# Fitting an antibody to a NUDIX protein's helical face

The site on this NUDIX domain-containing protein from Verrucomicrobiota mixes leucines, alanines and a proline with charged side chains and exposed backbone. A binder must cover the greasy parts without stranding polar groups away from water.

Target: MKRLTEYHGWVRRRGNVLLEQSHQRWRGLWILPRLLSRPLGSEPLHASEFPFTHHRITLEVFGVGEAPVAEESQRWFALDELAATPVPSPHRRALTALLGN

Starting antibody Fv: VH: EVQLQESGPGLVKPSETLSLTCTVSGFSLTSSNVSWVRQPPGKGLEWLGVMLDNGVAFYNSVFKSRLTISKDNSKNQVSLKLSSVTAADTAVYYCARLEARSGIIDYWGQGTLVTVSS VL: DIVLTQSPDSLAVSLGERATINCRASESVTLYGRTLLHWFQQKPGQPPKLLIYRASSRASGIPDRFSGSGSRTDFTLTISSLQAEDVAVYYCHQLINAIWTFGGGTKVEIK

A model of the two together, with the target as the first chain:
């Protein structure tokens, strides 16, 4: 069992949440934006583990400053859209934890 | 005005592939999801799968091994293919729209009966 | 997957009397302040028709005798004074995460 850590951003704007379309795992589903590297000097707002194939993946989610423009594969979602939006389970859990608090 | 219309053969032989088309008008397949739902005679509604606005399909796990949903945005068509059919697949087949932002489903097709018989 | 369980399977009610249909979800269908539970009416030989959306809001053209209530996992459809045209099968429905689930249906008949 190999262990990996994946870094994702929590980006909010006027109540909306930024998500991106996954192109690899869960292709086509909406996930929290992937970060290139772990933010320096920051602690995650949310962390969890989940299995995938022969890996155990740690999902770490960090607060990120407001992005001025969504990238091509990204979209802003209002809260009333999120429940019907297809989001894989680890990212759904992160959304629920971050919005419920 | 929003409309959905199912079309395809009404009779399909066992072991063959059932193929249906949902033709939509009054909305864009790039901004709404379309689901396929079936109803065996005298029975309840069964969800088969959904075609999302981004072109990805999800399937009810019961049917996933036999089911393909695809779309052609330029023709306003969502297609259903169900392989290896048996008499249990005899049903009225509906397509229905989910407006993604509202989460409201208020448009269904009229349905088309598909009978699986030798 | 979220399972919807309707009760009763069938119901016979006299004209003008109250009909009550229950739907229980195996998990909450209320997320982020939005309930994605709907009720559909299906008359014989017709496609389903939206009756109640978001648990309690009547769809356009639906008479006042139809009302919905409930939250999270427990929901009720009420017909306050049954009319002959209300003979139908009633389904609850949810669509969390773009996955659709239907209750088993409740057939309503005139006693």
């Amino acid at each position: 069992m190999k262990r990996l850590t994946e870094y994702h951003g929590w980006v909010r704007r006027r109540g909306n949440v930024l998500l991106e379309q996954s192109h690899q795992r869960w292709r086509g589903l909406w996930i929290l934006p992937r970060l290139l590297s772990r933010p320096l000097g920051s602690e995650p707002l949310h962390a969890s583990e989940f299995p995938f194939t022969h890996h155990r993946i740690t999902l770490e989610v960090f607060g990120v400053g407001e992005a001025p423009v969504a990238e091509e594969s990204q979209r802003w979602f209002a809260l009333d859209e999120l429940a019907a939006t297809p989001v894989p389970s680890p990212h759904r859990r992160a959304l629920t934890a971050l919005l419920g608090n | 005005e929003v409309q959905l219309q199912e079309s395809g053969p009404g009779l399909v032989k066992p072991s063959e592939t059932l193929s249906l088309t949902c033709t939509v008008s009054g909305f864009s397949l790039t901004s709404s999801n379309v689901s396929w739902v079936r109803q065996p005679p005298g029975k309840g509604l069964e969800w088969l799968g959904v075609m999302l606005d981004n072109g990805v399909a999800f399937y009810n796990s019961v049917f996933k091994s036999r089911l393909t949903i695809s779309k052609d945005n330029s023709k306003n068509q969502v297609s259903l293919k169900l392989s290896s059919v048996t008499a249990a697949d005899t049903a009225v087949y509906y397509c229905a729209r989910l407006e993604a932002r509202s989460g409201i489903i208020d448009y269904w097709g009229q349905g088309t009966l598909v009978t699986v018989s030798s | 997957d979220i399972v919807l369980t309707q009760s009763p399977d069938s119901l016979a009610v006299s004209l003008g009397e109250r009909a009550t249909i229950n739907c229980r979800a195996s998990e909450s269908v209320t997320l982020y302040g939005r309930t994605l539970l709907h009720w559909f009416q299906q008359k014989p030989g017709q496609p389903p028709k939206l009756l109640i959306y978001r648990a309690s809001s009547r769809a356009s053209g639906i008479p006042d005798r139809f009302s919905g209530s409930g939250s999270r996992t427990d929901f009720t459809l009420t017909i306050s004074s049954l009319q002959a045209e209300d003979v139908a099968v009633y389904y609850c429905h949810q669509l969390i995460n773009a996955i659709w689930t239907f209750g088993g249906g409740t057939k309503v008949e005139i006693k």

All structures and binding changes here are computed, not measured. Numbering runs sequentially along each chain; binder residues are marked VH or VL, and the rest belong to the target. Each design is compared with the baseline, the best so far.

## 1. What does VL N97->D do?

VL N97 touches P86 and hydrogen-bonds to R92 and the backbones of A83 and V87. The edit is predicted to weaken binding. Aspartate makes a salt bridge with R92 but loses the P86 and V87 contacts, which may outweigh the charge pair.

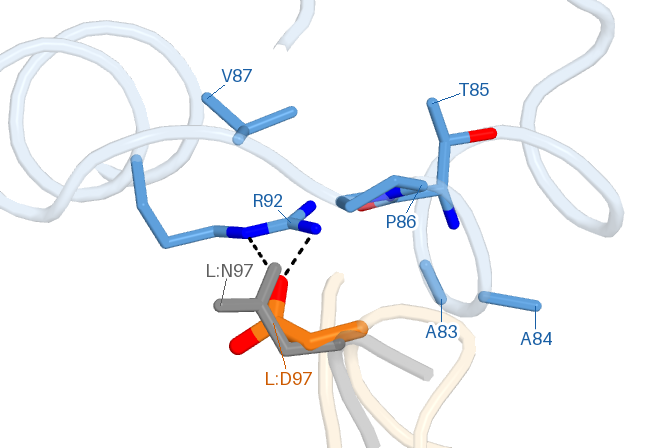
VL N97->D near A83, P86, V87 and R92, with the old side chain gray, the new one orange and the target blue. In every panel, a dashed line is a polar contact in that particular model; the description keeps to bonds found in a majority of the models.

## 2. How does VH F58->L fare?

VH F58, in CDR-H2, rests against L29 and P86. The modelled interaction gets stronger, and this becomes the baseline. Leucine keeps only the P86 contact. It may fit more comfortably than a rigid ring, though the contacts alone do not explain the gain.

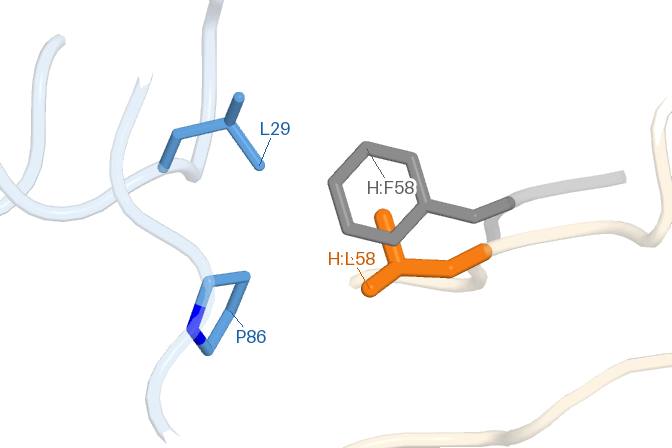
VH F58->L beside L29 and P86.

## 3. What does VL N97->D do on this baseline?

VL N97 still bonds to A83, V87 and R92. This time the edit is predicted to be harmless but no help, so it is set aside. Aspartate pairs with R92 and retains both backbone bonds, perhaps explaining the milder result, while VH R101 loses contact with E81.

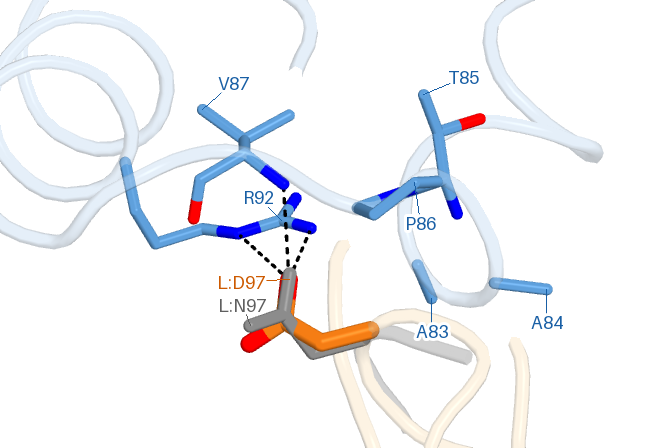
VL N97->D among A83, V87 and R92.

## 4. What comes of VH V56->I with VL Y32->F?

VH V56 touches G28. VL Y32, in CDR-L1, lies against L79, L82, T96 and L99 and hydrogen-bonds to R92 and T96. The predicted effect is strongly negative. Isoleucine still touches G28 and phenylalanine stays among the leucines, but both tyrosine hydrogen bonds vanish, as does the VL N97 bond to R92. The missing hydroxyl is a likely cause, though neither edit is tested alone.

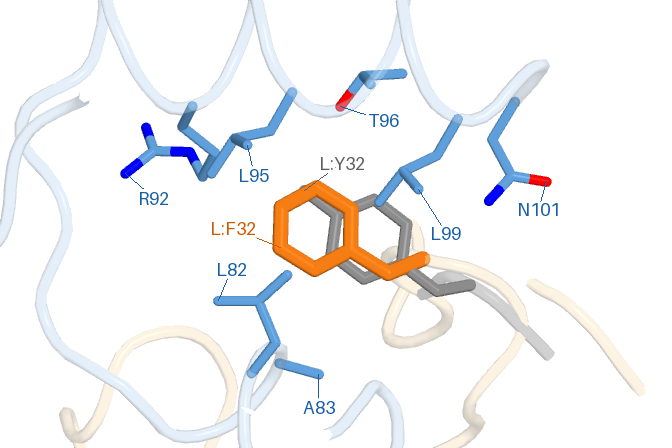
VL Y32->F beside L82, R92, T96 and L99.

## 5. What happens with VH L52->N?

VH L52 only grazes P86. The edit is predicted to be harmful. Asparagine finds no lasting target contact, suggesting that even loose nonpolar cover suits the proline better than an amide.

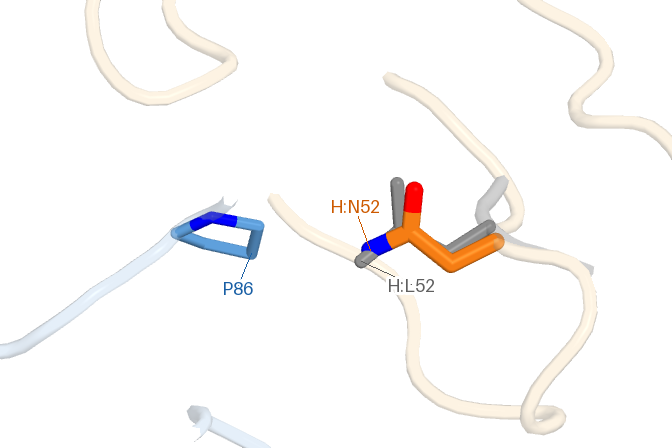
VH L52->N near P86.

## 6. Does VH I105->G matter?

VH I105, in CDR-H3, has no stable contact with the target. The edit is predicted to strengthen binding and is carried forward. Glycine makes no contact either, but VL N97 now touches P86, while VH N54 loses a hydrogen bond to Q21. The benefit is presumably indirect, perhaps through how the loop settles.

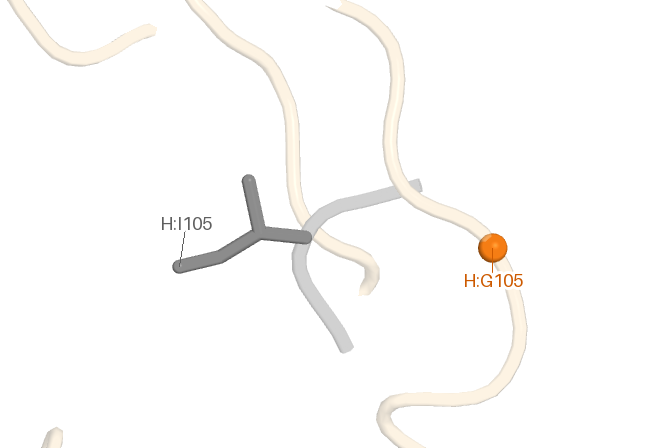
VH I105->G, with the old binder overlaid on the new pose and no target residue near enough to draw.

## 7. How do VL Y32->R and VL L95->D fare?

VL Y32 touches L82, T96 and L99 and bonds to R92 and T96; VL L95 covers A84. The modelled interaction gets much weaker. No reliable bound structure emerges. Putting charges against nonpolar surface is probably costly, but the blame cannot be divided.

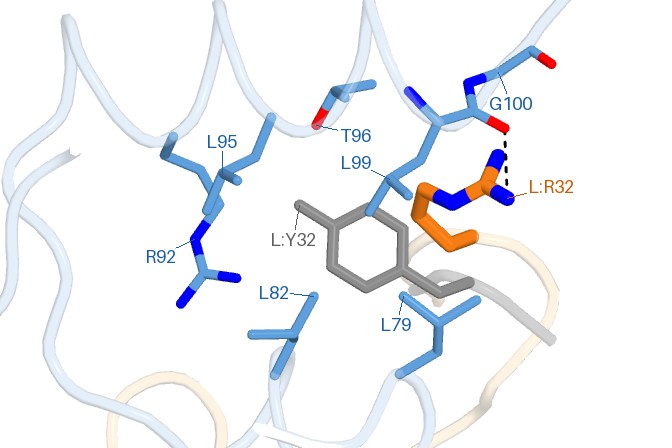
VL Y32->R near L82, R92, T96 and L99.

## 8. What about VL R34->N with VL N97->D?

VL R34 forms a salt bridge with D80, and VL N97 contacts A83, P86, V87 and R92. The predicted effect is positive, and both edits join the baseline. VL N34 touches D80 without a salt bridge, VL D97 keeps every partner while pairing its charge with R92, and VH N54 regains Q21. Aspartate alone did not help earlier baselines, so the gain may come from VL N34, the combination or the changed background.

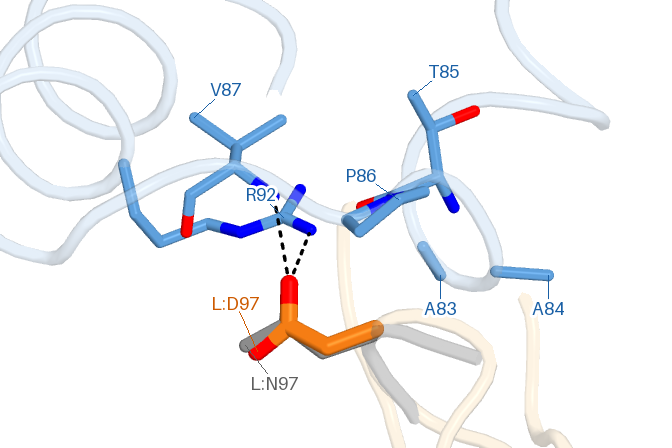
VL N97->D beside A83, P86, V87 and R92.

## 9. What does VL Y32->W do?

VL Y32 now contacts L79, L82, L95, T96 and L99, bonding to R92 and T96. The edit is predicted to weaken binding sharply. Tryptophan touches much of the same surface and bonds to T96, but loses the L79 contact and the R92 hydrogen bond. Extra ring area apparently cannot replace tyrosine's shape and hydroxyl.

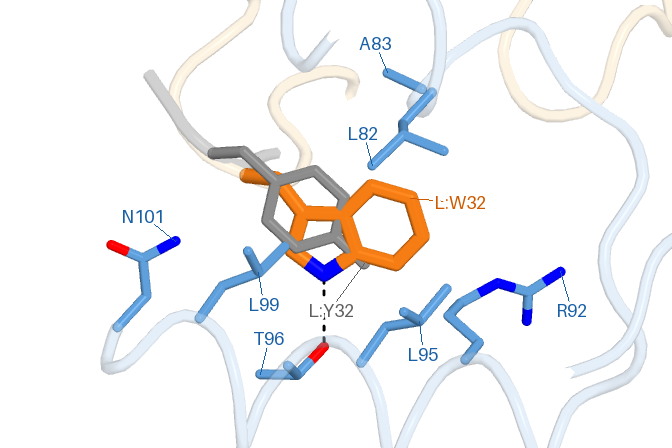
VL Y32->W against L82, R92, L95, T96 and L99.

## 10. What follows from VH A100->P and VH R101->S?

VH A100 brushes A84, while VH R101 pairs with D80 and touches E81. Predicted binding is about unchanged, and the baseline stays. Proline still brushes A84, and serine scarcely reaches D80. The lost salt bridge may be worth little, as is common where water competes for the charges.

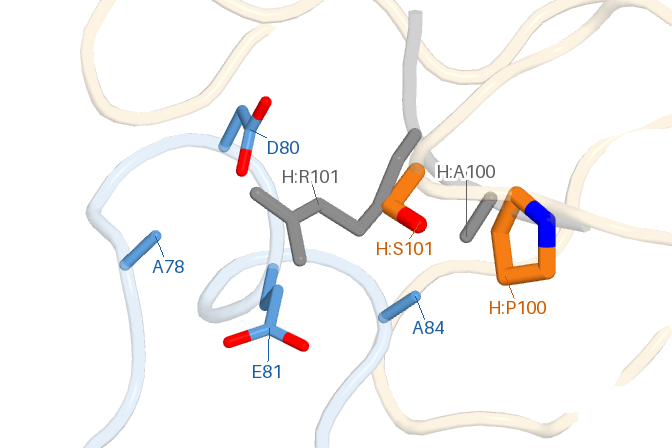
VH A100->P and VH R101->S near D80, E81 and A84.

## 11. How do VH L52->N and VL L31->K fare?

VH L52 skims P86, and VL L31 sits against A83 and R92. The pair is predicted to be very harmful, and the model cannot place the antibody with confidence. The asparagine already hurt on its own in design 5; lysine may add repulsion from R92.

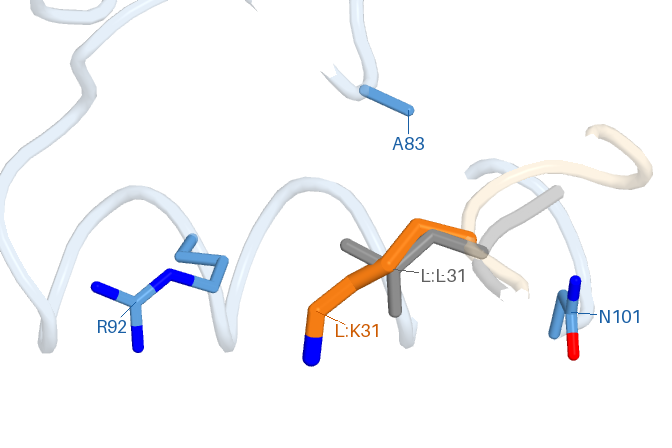
VL L31->K near A83 and R92.

## 12. What about VH D53->E with VH A100->P?

VH D53 makes a salt bridge with R75, and VH A100 lightly touches A84. The predicted effect is neutral, so neither edit is kept. Glutamate preserves the bridge, while proline loses touch with the target and VH N54 leaves W30. R75 seems to accept either length of acid.

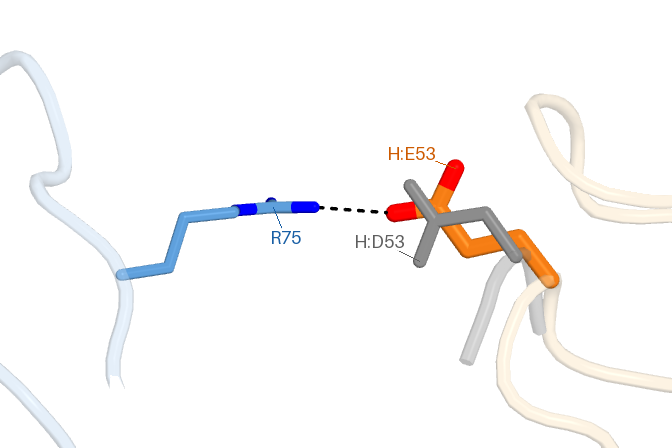
VH D53->E beside R75.

## 13. What does VH A100->P do alone?

VH A100 has only its marginal contact with A84. The modelled interaction holds level, as does the baseline. Proline is just as marginal, suggesting that the loop tolerates its rigidity without profiting.

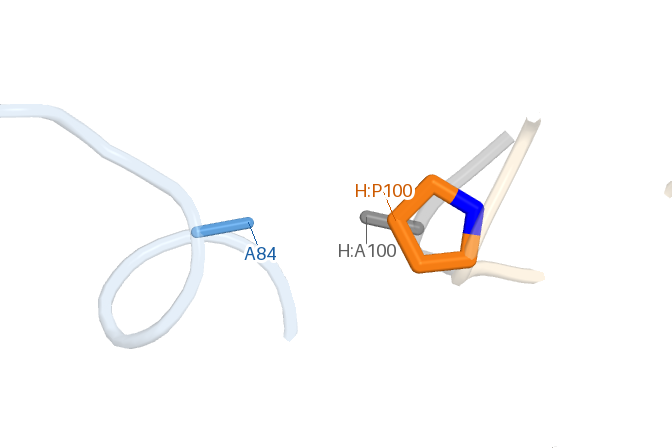
VH A100->P near A84.

## 14. How does VL L31->Y fare?

VL L31 lies against A83 and R92, next to VL Y32. The modelled interaction gets far weaker. The new tyrosine adds an L82 contact and a T96 hydrogen bond, but VL Y32 loses L82 and its R92 bond, and VH N54 loses Q21. The added ring probably crowds its neighbour out of position.

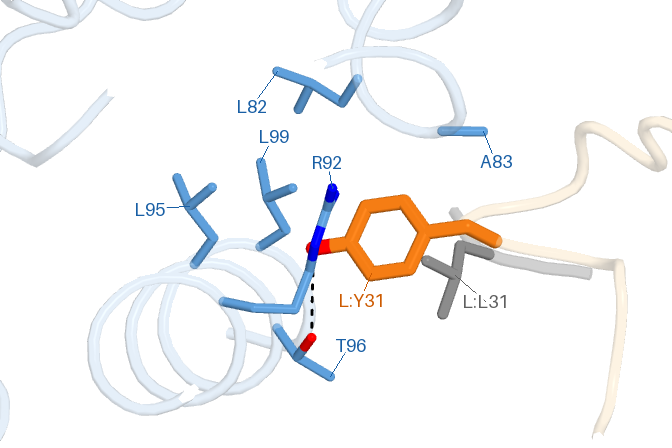
VL L31->Y among L82, A83, R92 and T96.

## 15. Does VL R54->K matter?

VL R54, in CDR-L2, only just reaches D80. The edit is predicted to be harmless, without earning a place in the baseline. Lysine has no persistent contact, and the VH N54 bond to Q21 drops out. Both lost contacts appear to be minor.

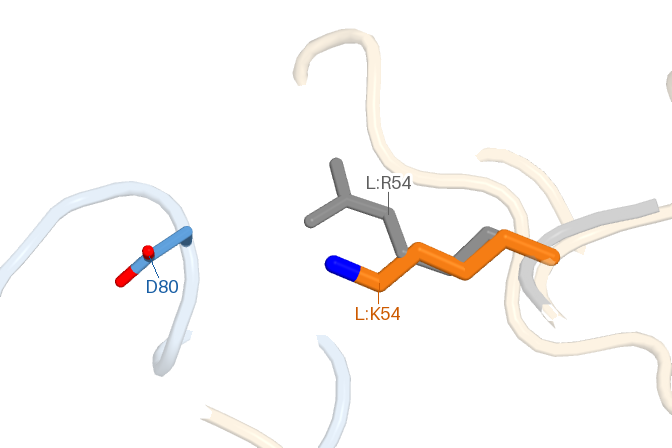
VL R54->K near D80.

## 16. What comes of VH R101->Y with VH S102->D?

VH R101 engages D80 and E81; VH S102 makes no regular contact. Together the edits are predicted to weaken binding. Tyrosine touches both acids without a salt bridge, and aspartate finds no partner. Since design 10 tolerates losing that bridge, the ring or the added negative charge near these acids is a likelier cause.

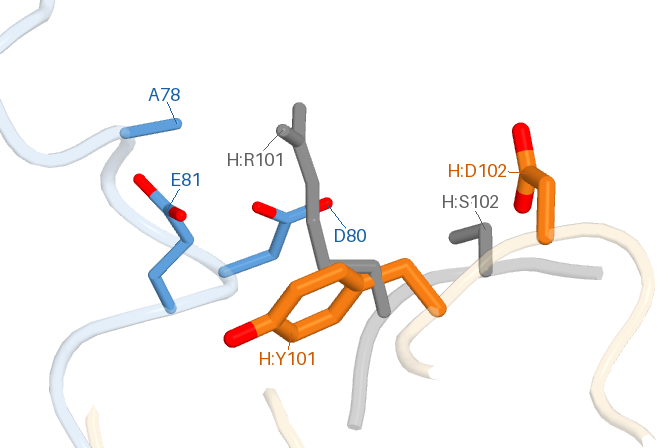
VH R101->Y and VH S102->D near D80 and E81.

## 17. What does VH A100->W do?

VH A100 sits just within reach of A84. Predicted binding hardly moves, and the edit is dropped. Tryptophan spreads over D80, E81 and A84, while VH N54 loses W30. Covering acids with a ring may return too little to matter.

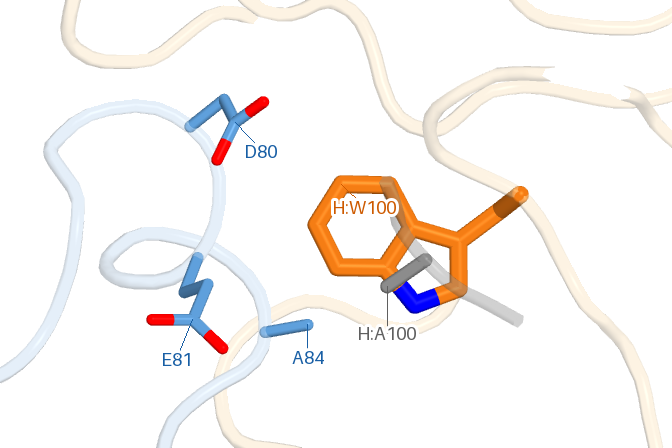
VH A100->W against D80, E81 and A84.

## 18. How do VH S102->F and VL Y32->L fare?

VH S102 stays clear of the target, while VL Y32 lies among its leucines and bonds to R92 and T96. The predicted effect is heavily negative, with no dependable bound structure. Losing tyrosine's ring and hydroxyl is a plausible cause, although the new phenylalanine may contribute.

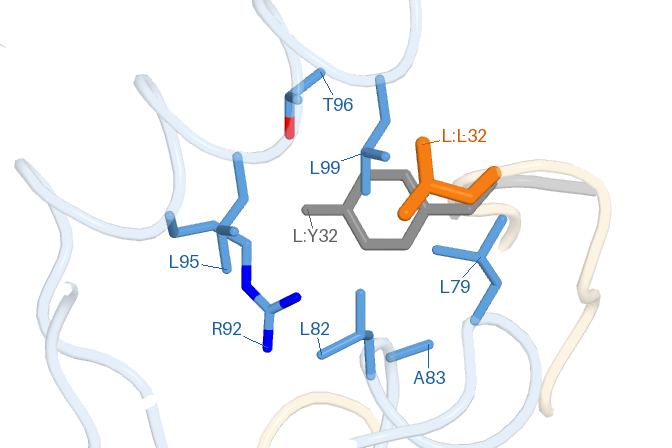
VL Y32->L near L82, R92, T96 and L99.

## What does this target want from a binder?

Design 8 is the best overall, carrying VH F58->L, VH I105->G, VL R34->N and VL N97->D. It is predicted to bind far more strongly than the start, with a confidently modelled interface.

Final design: VH: EVQLQESGPGLVKPSETLSLTCTVSGFSLTSSNVSWVRQPPGKGLEWLGVMLDNGVALYNSVFKSRLTISKDNSKNQVSLKLSSVTAADTAVYYCARLEARSGIGDYWGQGTLVTVSS VL: DIVLTQSPDSLAVSLGERATINCRASESVTLYGNTLLHWFQQKPGQPPKLLIYRASSRASGIPDRFSGSGSRTDFTLTISSLQAEDVAVYYCHQLIDAIWTFGGGTKVEIK

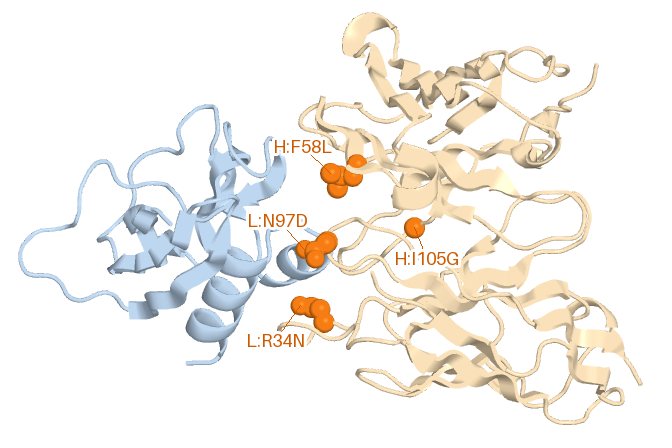
The final complex, with the target pale blue, the binder pale orange and the changed side chains as orange spheres.

Above all, the predictions favor tyrosine at VL 32, its ring among the target's leucines and its hydroxyl near R92 and T96. Every design replacing it fares much worse, though only tryptophan is tested alone. Beside it, VL 31 favors leucine over a bulky ring.

Along A83 to V87, the favored design combines nonpolar cover from leucines at VL 36, VL 95, VH 52 and VH 58 with backbone hydrogen bonds from VL D97 and VL A98. Aspartate at VL 97 is favored only as tested, alongside VL N34, and glycine at VH 105 seems to help indirectly. Either acid at VH 53 can meet R75, while VH 100 and VL 54 tolerate the changes tried.

The predictions argue against crowding VL Y32, putting charged or polar groups on the nonpolar patches, and assuming that an extra contact or salt bridge means tighter binding.